# Recognition of a DUF306 Domain by a Minibinder

A surface rich in small side chains gives a partner little to grip. The site on this target, a DUF306 domain-containing protein from Sphingomonadaceae, combined a helical face bearing alanine and serine with strands and loops that presented backbone groups, nonpolar side chains and charges of both signs. A binder had to fit all of these at once.

Target sequence: MGSQWHFAAIDGRAPEDASAQVTFEGEHLLVQVGCNQLKGPWRMEAERLIAGPFDQTEAVCPSASWEQGNAVSALLAATPRVTVEGKRMILQSSGHTAELTRAVD

The starting design was a 92-residue minibinder that faced the site with its strands and adjoining loops.

Starting sequence: GLAKVFIHVLELESGEVIFNVLIEGYGTMMLKEADFVYDEKKKSYVFKPKKKYPLLNKVDKEELEKVLVDAYEEFLKTGEELEVEVEIEKKN

Backbone model:
């Protein structure tokens, strides 16, 4: 039913926060990257991920880079193409890309 | 200060047109074609939301509405998926 994925790359660079992740839990998506925590509905239309609307909480973020969190937010808002091969997922829009690996349960 | 706003307009395979709008730092809202109404007196579309979108209160309303209408009219003109990025003044 659910799946958890850790970011391996965001726009070609490793995540600055090793805990960066996406969880697909039923009809909801939870995203954590740096200071950005997003939760909202998701669905697939063909190979496109339609995610949102998202609620985002502003939090104190003393050391984590906000740039990668903002990049992931923009990626998800751009209805990215999803490619899944085994434990690897690629999310790709015209402006951003991310590579994720499925967490081991 | 300014907030980055990303607007993505596309037609789904069902024929539905959606507007995915990110206001960076605040979240996203998903607008629909029905939120835009053609105004015969102005000879242009106007943004008349059919439900509450709390994010509309995060930035300057007039600037956001203009960008939204411009994006819809560009989509109608080209028929192609459209991405817009702008900066809009935050609301105090």
């Amino acid at each position: 039913m659910g799946s958890q994925w850790h970011f391996a790359a965001i726009d070609g660079r490793a995540p600055e926060d090793a805990s960066a992740q996406v969880t697909f839990e039923g009809e909801h998506l939870l995203v954590q990257v740096g200071c950005n925590q997003l939760k909202g509905p998701w669905r697939m239309e063909a190979e496109r991920l339609i995610a949102g609307p998202f609620d985002q909480t502003e939090a104190v973020c003393p050391s984590a880079s906000w740039e990668q969190g903002n990049a992931v937010s923009a990626l998800l808002a751009a209805t990215p193409r999803v490619t899944v091969e085994g434990k690897r997922m690629i999310l790709q829009s015209s402006g951003h890309t991310a590579e994720l690996t499925r967490a081991v349960d | 200060g300014l907030a980055k706003v990303f607007i993505h307009v596309l037609e789904l395979e069902s024929g539905e047109v959606i507007f995915n709008v990110l206001i960076e730092g605040y979240g996203t809202m998903m607008l629909k074609e029905a939120d835009f109404v053609y105004d015969e007196k102005k000879k242009s579309y106007v943004f008349k939301p059919k439900k509450k979108y709390p994010l509309l209160n995060k930035v300057d309303k007039e600037e956001l509405e203009k960008v939204l209408v411009d994006a819809y009219e560009e989509f109608l003109k080209t028929g192609e998926e459209l991405e817009v990025e702008v900066e809009i003044e935050k609301k105090n």

All structures and binding effects described here were predicted by computation, and none was an experimental observation. Each variant was built on the best design up to that point, called the baseline, and compared with it. Substitutions always refer to the binder.

## F6I/E24D/E83V

In silico, the affinity of the F6I/E24D/E83V variant declined sharply relative to the starting baseline. Binder Phe6 had rested on target Ala74 and binder Glu24 on target Asn70, and their smaller replacements scarcely reached these partners. Val83 could not keep the hydrogen bond from binder Glu83 to target Ser94. Binder Glu13 gained contact with target Ala46, but the cost of each substitution could not be separated.

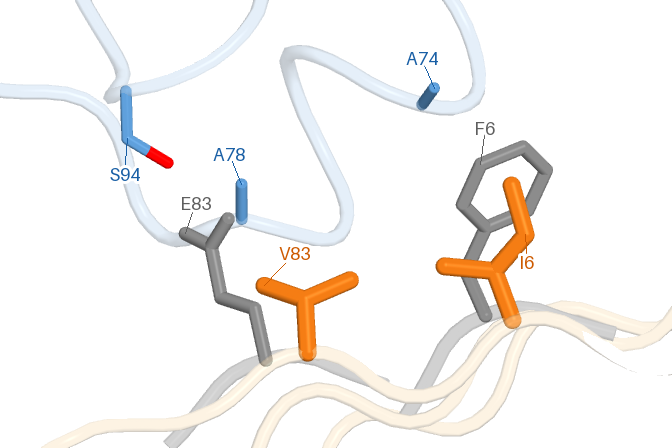
F6I and E83V near target Ala74, Ala78 and Ser94, with old side chains in gray, new ones in orange and target residues in blue. These views use one predicted model apiece and draw its polar contacts as dashes; only those that persist from model to model count as bonds in the text.

## L22S

The predicted effect of L22S on affinity was strongly detrimental. Leu22, on the binder's second strand, had lain across Ser73, Ala74 and Ala77 of the target helix, which serine only grazed. The main-chain hydrogen bond between binder Thr28 and target Phe54 also disappeared. A side chain long enough to cover this patch probably helped to seat the neighboring strand as well.

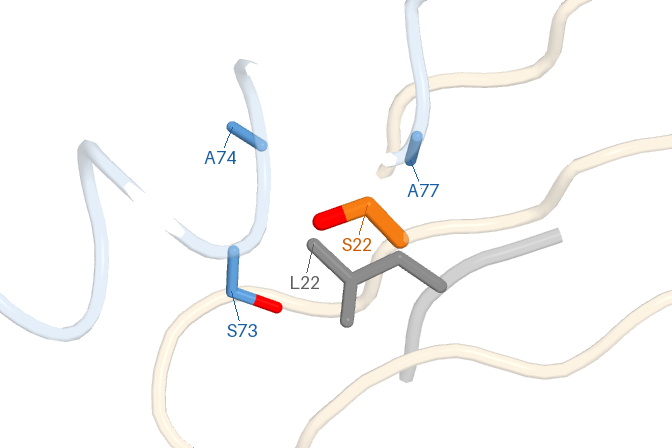
L22S beside target Ser73, Ala74 and Ala77.

## H8R/E13P

For H8R/E13P, computed binding was down by a wide margin. His8, on the binder's first strand, had nestled against target Ala78 and Thr79, hydrogen bonding to the Ala78 backbone and to Thr79. Arginine kept only the packing with Ala78. In a binder loop, Pro13 met target Glu45 more closely than Glu13 had. The lost hydrogen bonds were a plausible cause, although proline might also have strained the loop.

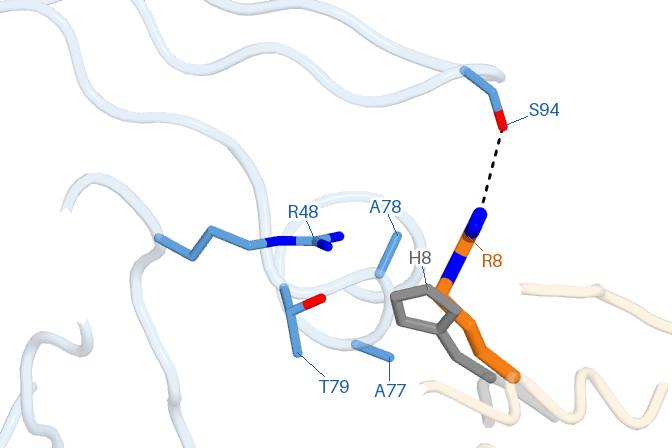
H8R among target Arg48, Ala77, Ala78, Thr79 and Ser94.

## H8N/M30Y

H8N/M30Y greatly weakened predicted binding. Binder Asn8 still touched target Ala78 and bonded to Thr79, but lost the Ala78 backbone bond and the packing against Thr79. On the binder's third strand, Met30 had leaned on target Ile50, whereas tyrosine merely brushed target Pro53. The rigid ring may have fitted less well than a flexible chain, but neither substitution was tested alone.

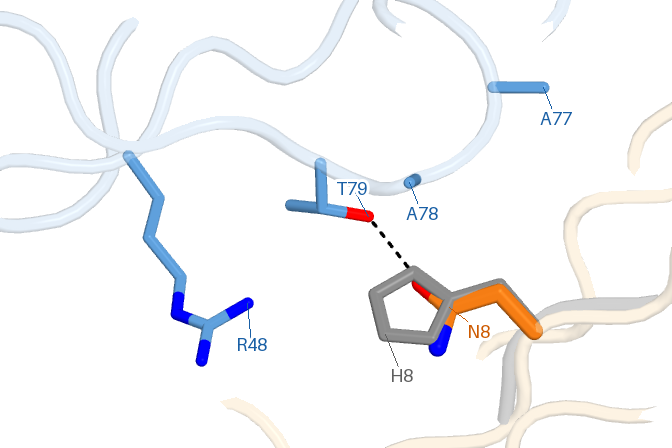
H8N with target Arg48, Ala77, Ala78 and Thr79.

## I88V

When placed in the baseline, I88V appeared favorable to modelled binding, and it was carried forward. Neither isoleucine nor valine at this position on the binder's sixth strand made lasting contact with the target. Elsewhere, binder Met30 gained packing against target Gly52 and Pro53, while binder Asn20 lost its packing against target Ala77. The smaller side chain may have let the sheet settle differently, but no direct contact explained the gain.

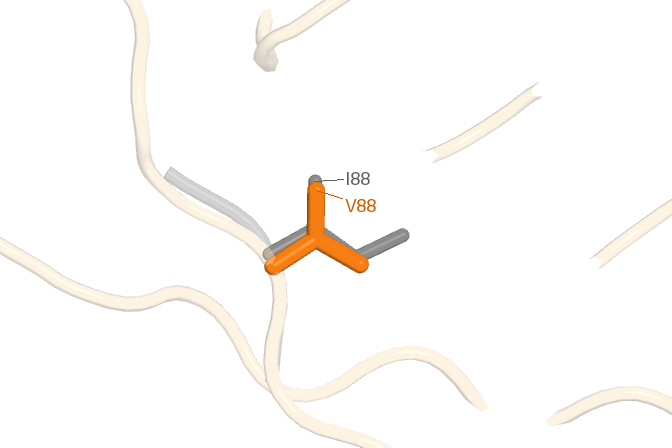
I88V, with no target residue near enough to be drawn.

## L10E/G27A/M30R

L10E/G27A/M30R was a large loss for predicted binding. In the baseline, binder Leu10 had lain against target Arg48 and Thr79, binder Gly27 had skimmed target Phe54 and Gln56, and binder Met30 had covered target Gly52 and Pro53. The variant could not be placed reliably on the target, so its contacts offered no explanation, and no single substitution could be blamed.

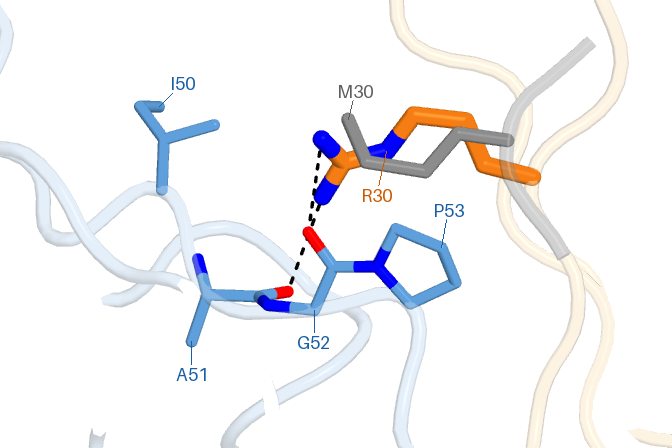
M30R with target Ile50, Ala51, Gly52 and Pro53.

## E16L/L22M

In silico, the affinity of the E16L/L22M variant fell far below the baseline. Binder Glu16 had formed a salt bridge with target Arg43, despite lying near the like charge of target Glu45, and leucine engaged neither. Binder Met22 held target Ser73 and Ala74 but released Ala77. Binder Phe6 and Asn20 gained packing, while binder His8, Leu10 and Leu12 lost contacts. Either the missing ion pair or the altered fit on the helix could have been responsible.

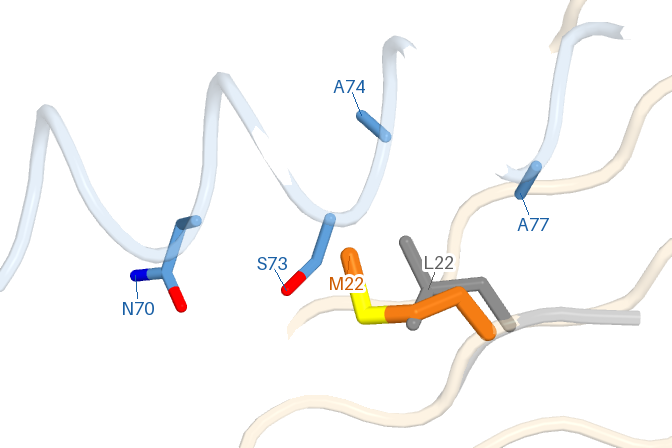
L22M beside target Asn70, Ser73, Ala74 and Ala77.

## S14K/L22Y

The expected effect of S14K/L22Y on affinity was severely detrimental. Ser14, in a binder loop, had hydrogen bonded to target Glu45, which lysine hardly touched despite its complementary charge. Binder Tyr22 bonded to target Asn70 and stayed on Ser73 and Ala74, but left Ala77. The bridge from binder Glu16 to target Arg43 also broke, as did packing against target Arg48 and Ile50. New contacts from binder Phe6 and Glu13 apparently did not compensate.

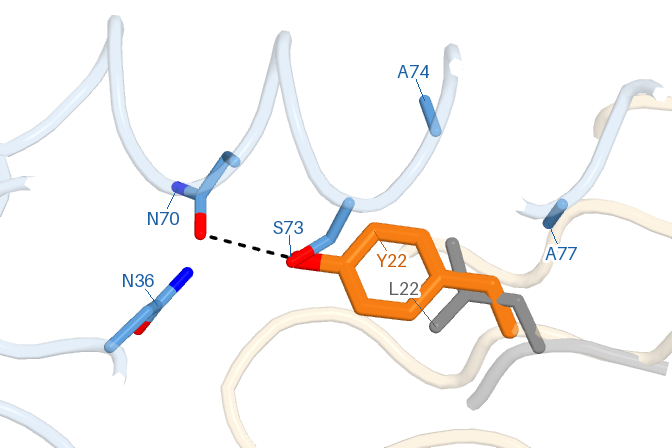
L22Y among target Asn36, Asn70, Ser73, Ala74 and Ala77.

## E24Q/A34E/D70K

For E24Q/A34E/D70K, computed binding was up, and all three substitutions entered the baseline. Binder Gln24 lay against target Asn70 as glutamate had, while binder positions 34, in a loop, and 70, in a helix, stayed out of steady contact. Binder Asn20 regained its packing with target Ala77, and binder His8 lost its bond to target Thr79. A neutral amide may have been easier to shield from water than a carboxylate, but its contribution was not isolated.

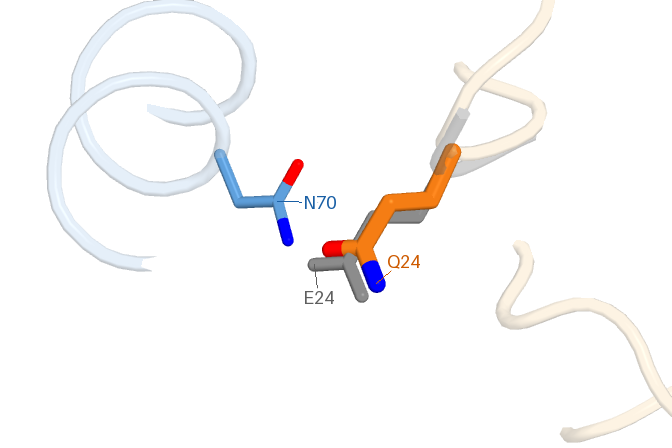
E24Q next to target Asn70.

## L22F/E81Q

L22F/E81Q weakened predicted binding. Like methionine and tyrosine before it, binder Phe22 covered target Ser73 and Ala74 but missed Ala77. Neutralizing Glu81, in a binder loop, removed its salt bridge with target Arg48 and left only glancing contacts with target Arg48 and Ser94. Both losses could have contributed.

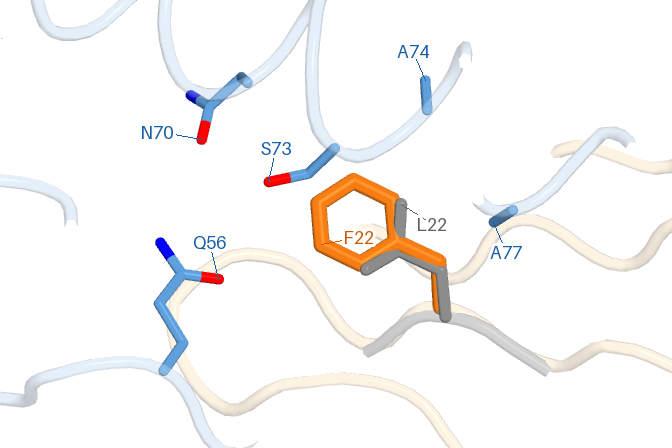
L22F with target Gln56, Asn70, Ser73, Ala74 and Ala77.

## D35E/E83N

Placed in the baseline, D35E/E83N seemed favorable to modelled binding, and both substitutions were retained. Binder Asn83 preserved the hydrogen bond to target Ser94 with a shorter, uncharged side chain, while binder loop position 35 remained off the interface. Binder His8 recovered its bond and packing with target Thr79 but gave up the Ala78 backbone bond, and binder Glu81 lost its bridge to target Arg48. This mixed exchange did not clearly explain the improvement.

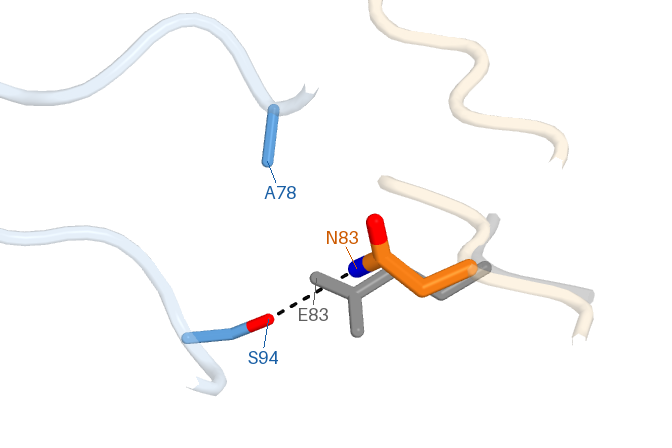
E83N near target Ala78 and Ser94.

## H8N/M30R/V88L

H8N/M30R/V88L was binding-neutral in the prediction and was not adopted. Binder Asn8 kept contact with target Ala78 and the bond to Thr79. Binder Arg30 exchanged methionine's packing for hydrogen bonds to the backbone of target Ala51 and Gly52, and binder Leu88 stayed clear of the target. Binder Asn20 also bonded to target Thr79, and the bridge from binder Glu81 to target Arg48 returned. H8N and M30R had each appeared in much poorer variants, so their effects may have depended on context, or their earlier companions may have done the harm.

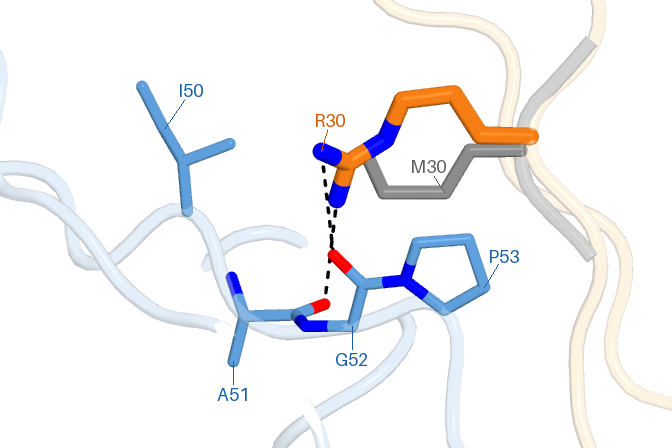
M30R alongside target Ile50, Ala51, Gly52 and Pro53.

## T28N/E81K

In silico, the affinity of the T28N/E81K variant declined relative to the baseline. Binder Thr28 had rested on target Phe54 and paired with it main chain to main chain. Asparagine lost both interactions, although it still bonded to the Phe54 backbone and touched target Pro53. Binder Lys81 bonded to the backbone of target Ala78 but brought a positive charge near target Arg48, and binder His8 released target Thr79. Disrupted pairing and charge repulsion were both plausible causes.

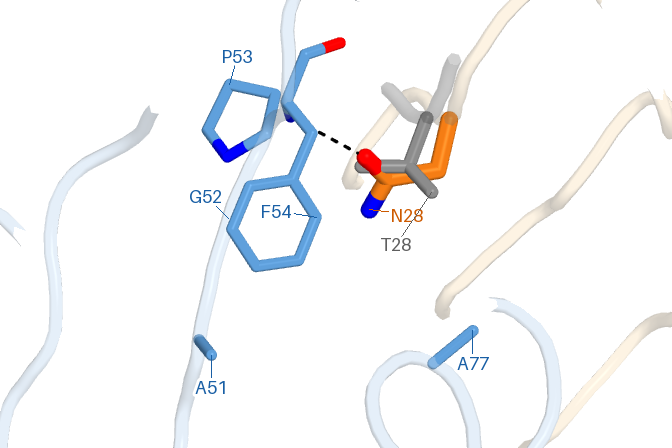
T28N among target Ala51, Gly52, Pro53, Phe54 and Ala77.

## N20Y

The computed effect of N20Y on affinity was detrimental. Asn20, on the binder's second strand, had hydrogen bonded to the backbone of target Ala77. Tyrosine still lay against Ala77 but extended to target Ala51, touching it and bonding to its backbone instead. Binder His8 and Glu81 regained polar contacts, while binder Leu10 slipped off target Thr79. The compact amide apparently suited this space better than a bulky ring.

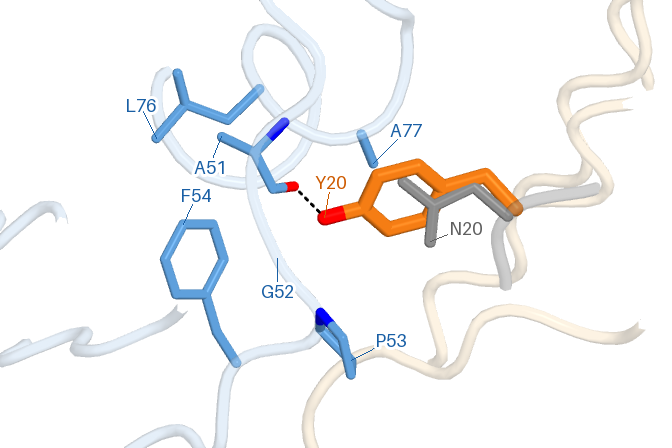
N20Y with target Ala51, Gly52, Pro53, Phe54, Leu76 and Ala77.

## L22R

L22R had essentially no effect on predicted binding, and leucine was kept. Binder Arg22 spanned target Ser73, Ala74 and Ala77 and added a hydrogen bond to target Asn70. Binder Gln24 also bonded to Asn70 and reached target Trp66, while binder Asn20 lost its packing with Ala77. Arginine's aliphatic stem probably stood in for leucine, suggesting that coverage of the patch mattered more than overall hydrophobicity.

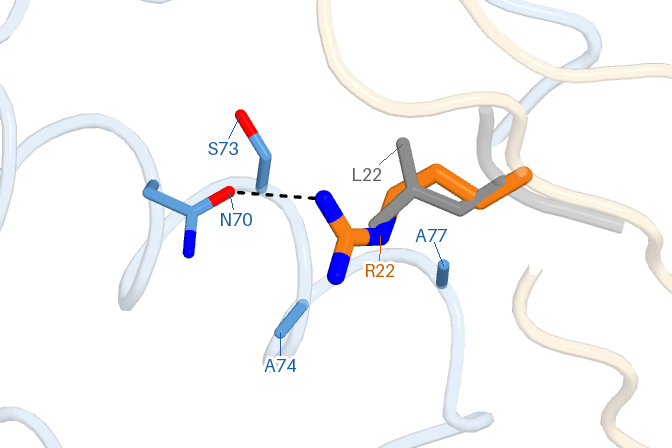
L22R beside target Asn70, Ser73, Ala74 and Ala77.

## L10F

L10F was a loss for modelled binding. Leu10, on the binder's first strand, had contacted both target Arg48 and Thr79, whereas phenylalanine held only Thr79. Binder Leu12 left target Ile50, and binder Ser14 lost its hydrogen bonds to target Glu45. Binder Phe6 gained contact with target Ala74, and binder Glu13 bonded to Glu45 through its backbone while bringing like charges together. The larger ring seemed to displace the strand and the loop beyond it.

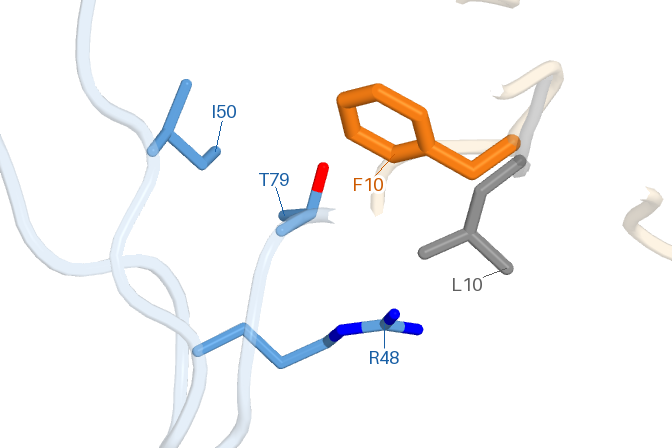
L10F near target Arg48, Ile50 and Thr79.

## The resulting design

The best design carried E24Q/A34E/D35E/D70K/E83N/I88V. It was predicted to bind far better than the starting design, and its interface was modelled with confidence.

Final sequence: GLAKVFIHVLELESGEVIFNVLIQGYGTMMLKEEEFVYDEKKKSYVFKPKKKYPLLNKVDKEELEKVLVKAYEEFLKTGEELNVEVEVEKKN

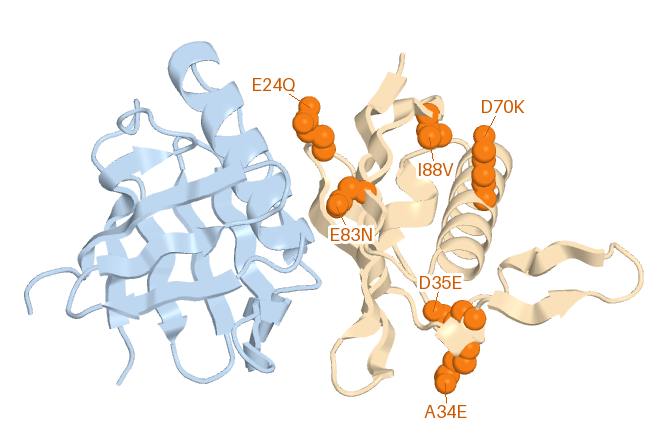
The final complex, with the target in pale blue, the binder in pale orange and side chains that differ from the start as orange spheres.

## What the site asked of a binder

The predictions favored preserving the center of the interface. Gains came with substitutions at its margins or away from it, including neutral amides at binder positions 24 and 83, opposite target Asn70 and Ser94. Of the retained substitutions, only I88V was tested alone.

Against the target helix, the models preferred a side chain at binder position 22 that covered Ser73, Ala74 and Ala77 together, as leucine and arginine did. They also favored a compact amide at position 20 for the backbone of target Ala77, and histidine at position 8 for target Ala78 and Thr79, with asparagine tolerated in one setting. Binder Thr28 supplied main-chain pairing with target Phe54, and a flexible chain at position 30 followed the target backbone around Gly52. Toward the charged part of the site, binder Leu10 and Leu12 provided aliphatic packing, while binder Ser14 offered hydrogen bonds to target Glu45 and binder Glu16 a countercharge to target Arg43.

Single substitutions argued against a very small residue at binder position 22 and against aromatic bulk at positions 10 and 20. Combined substitutions suggested, less firmly, that predicted binding suffered from rings at positions 22 and 30, arginine at position 8, a positive charge beside target Arg48, and loss of the polar links to target Arg43, Glu45 and Phe54.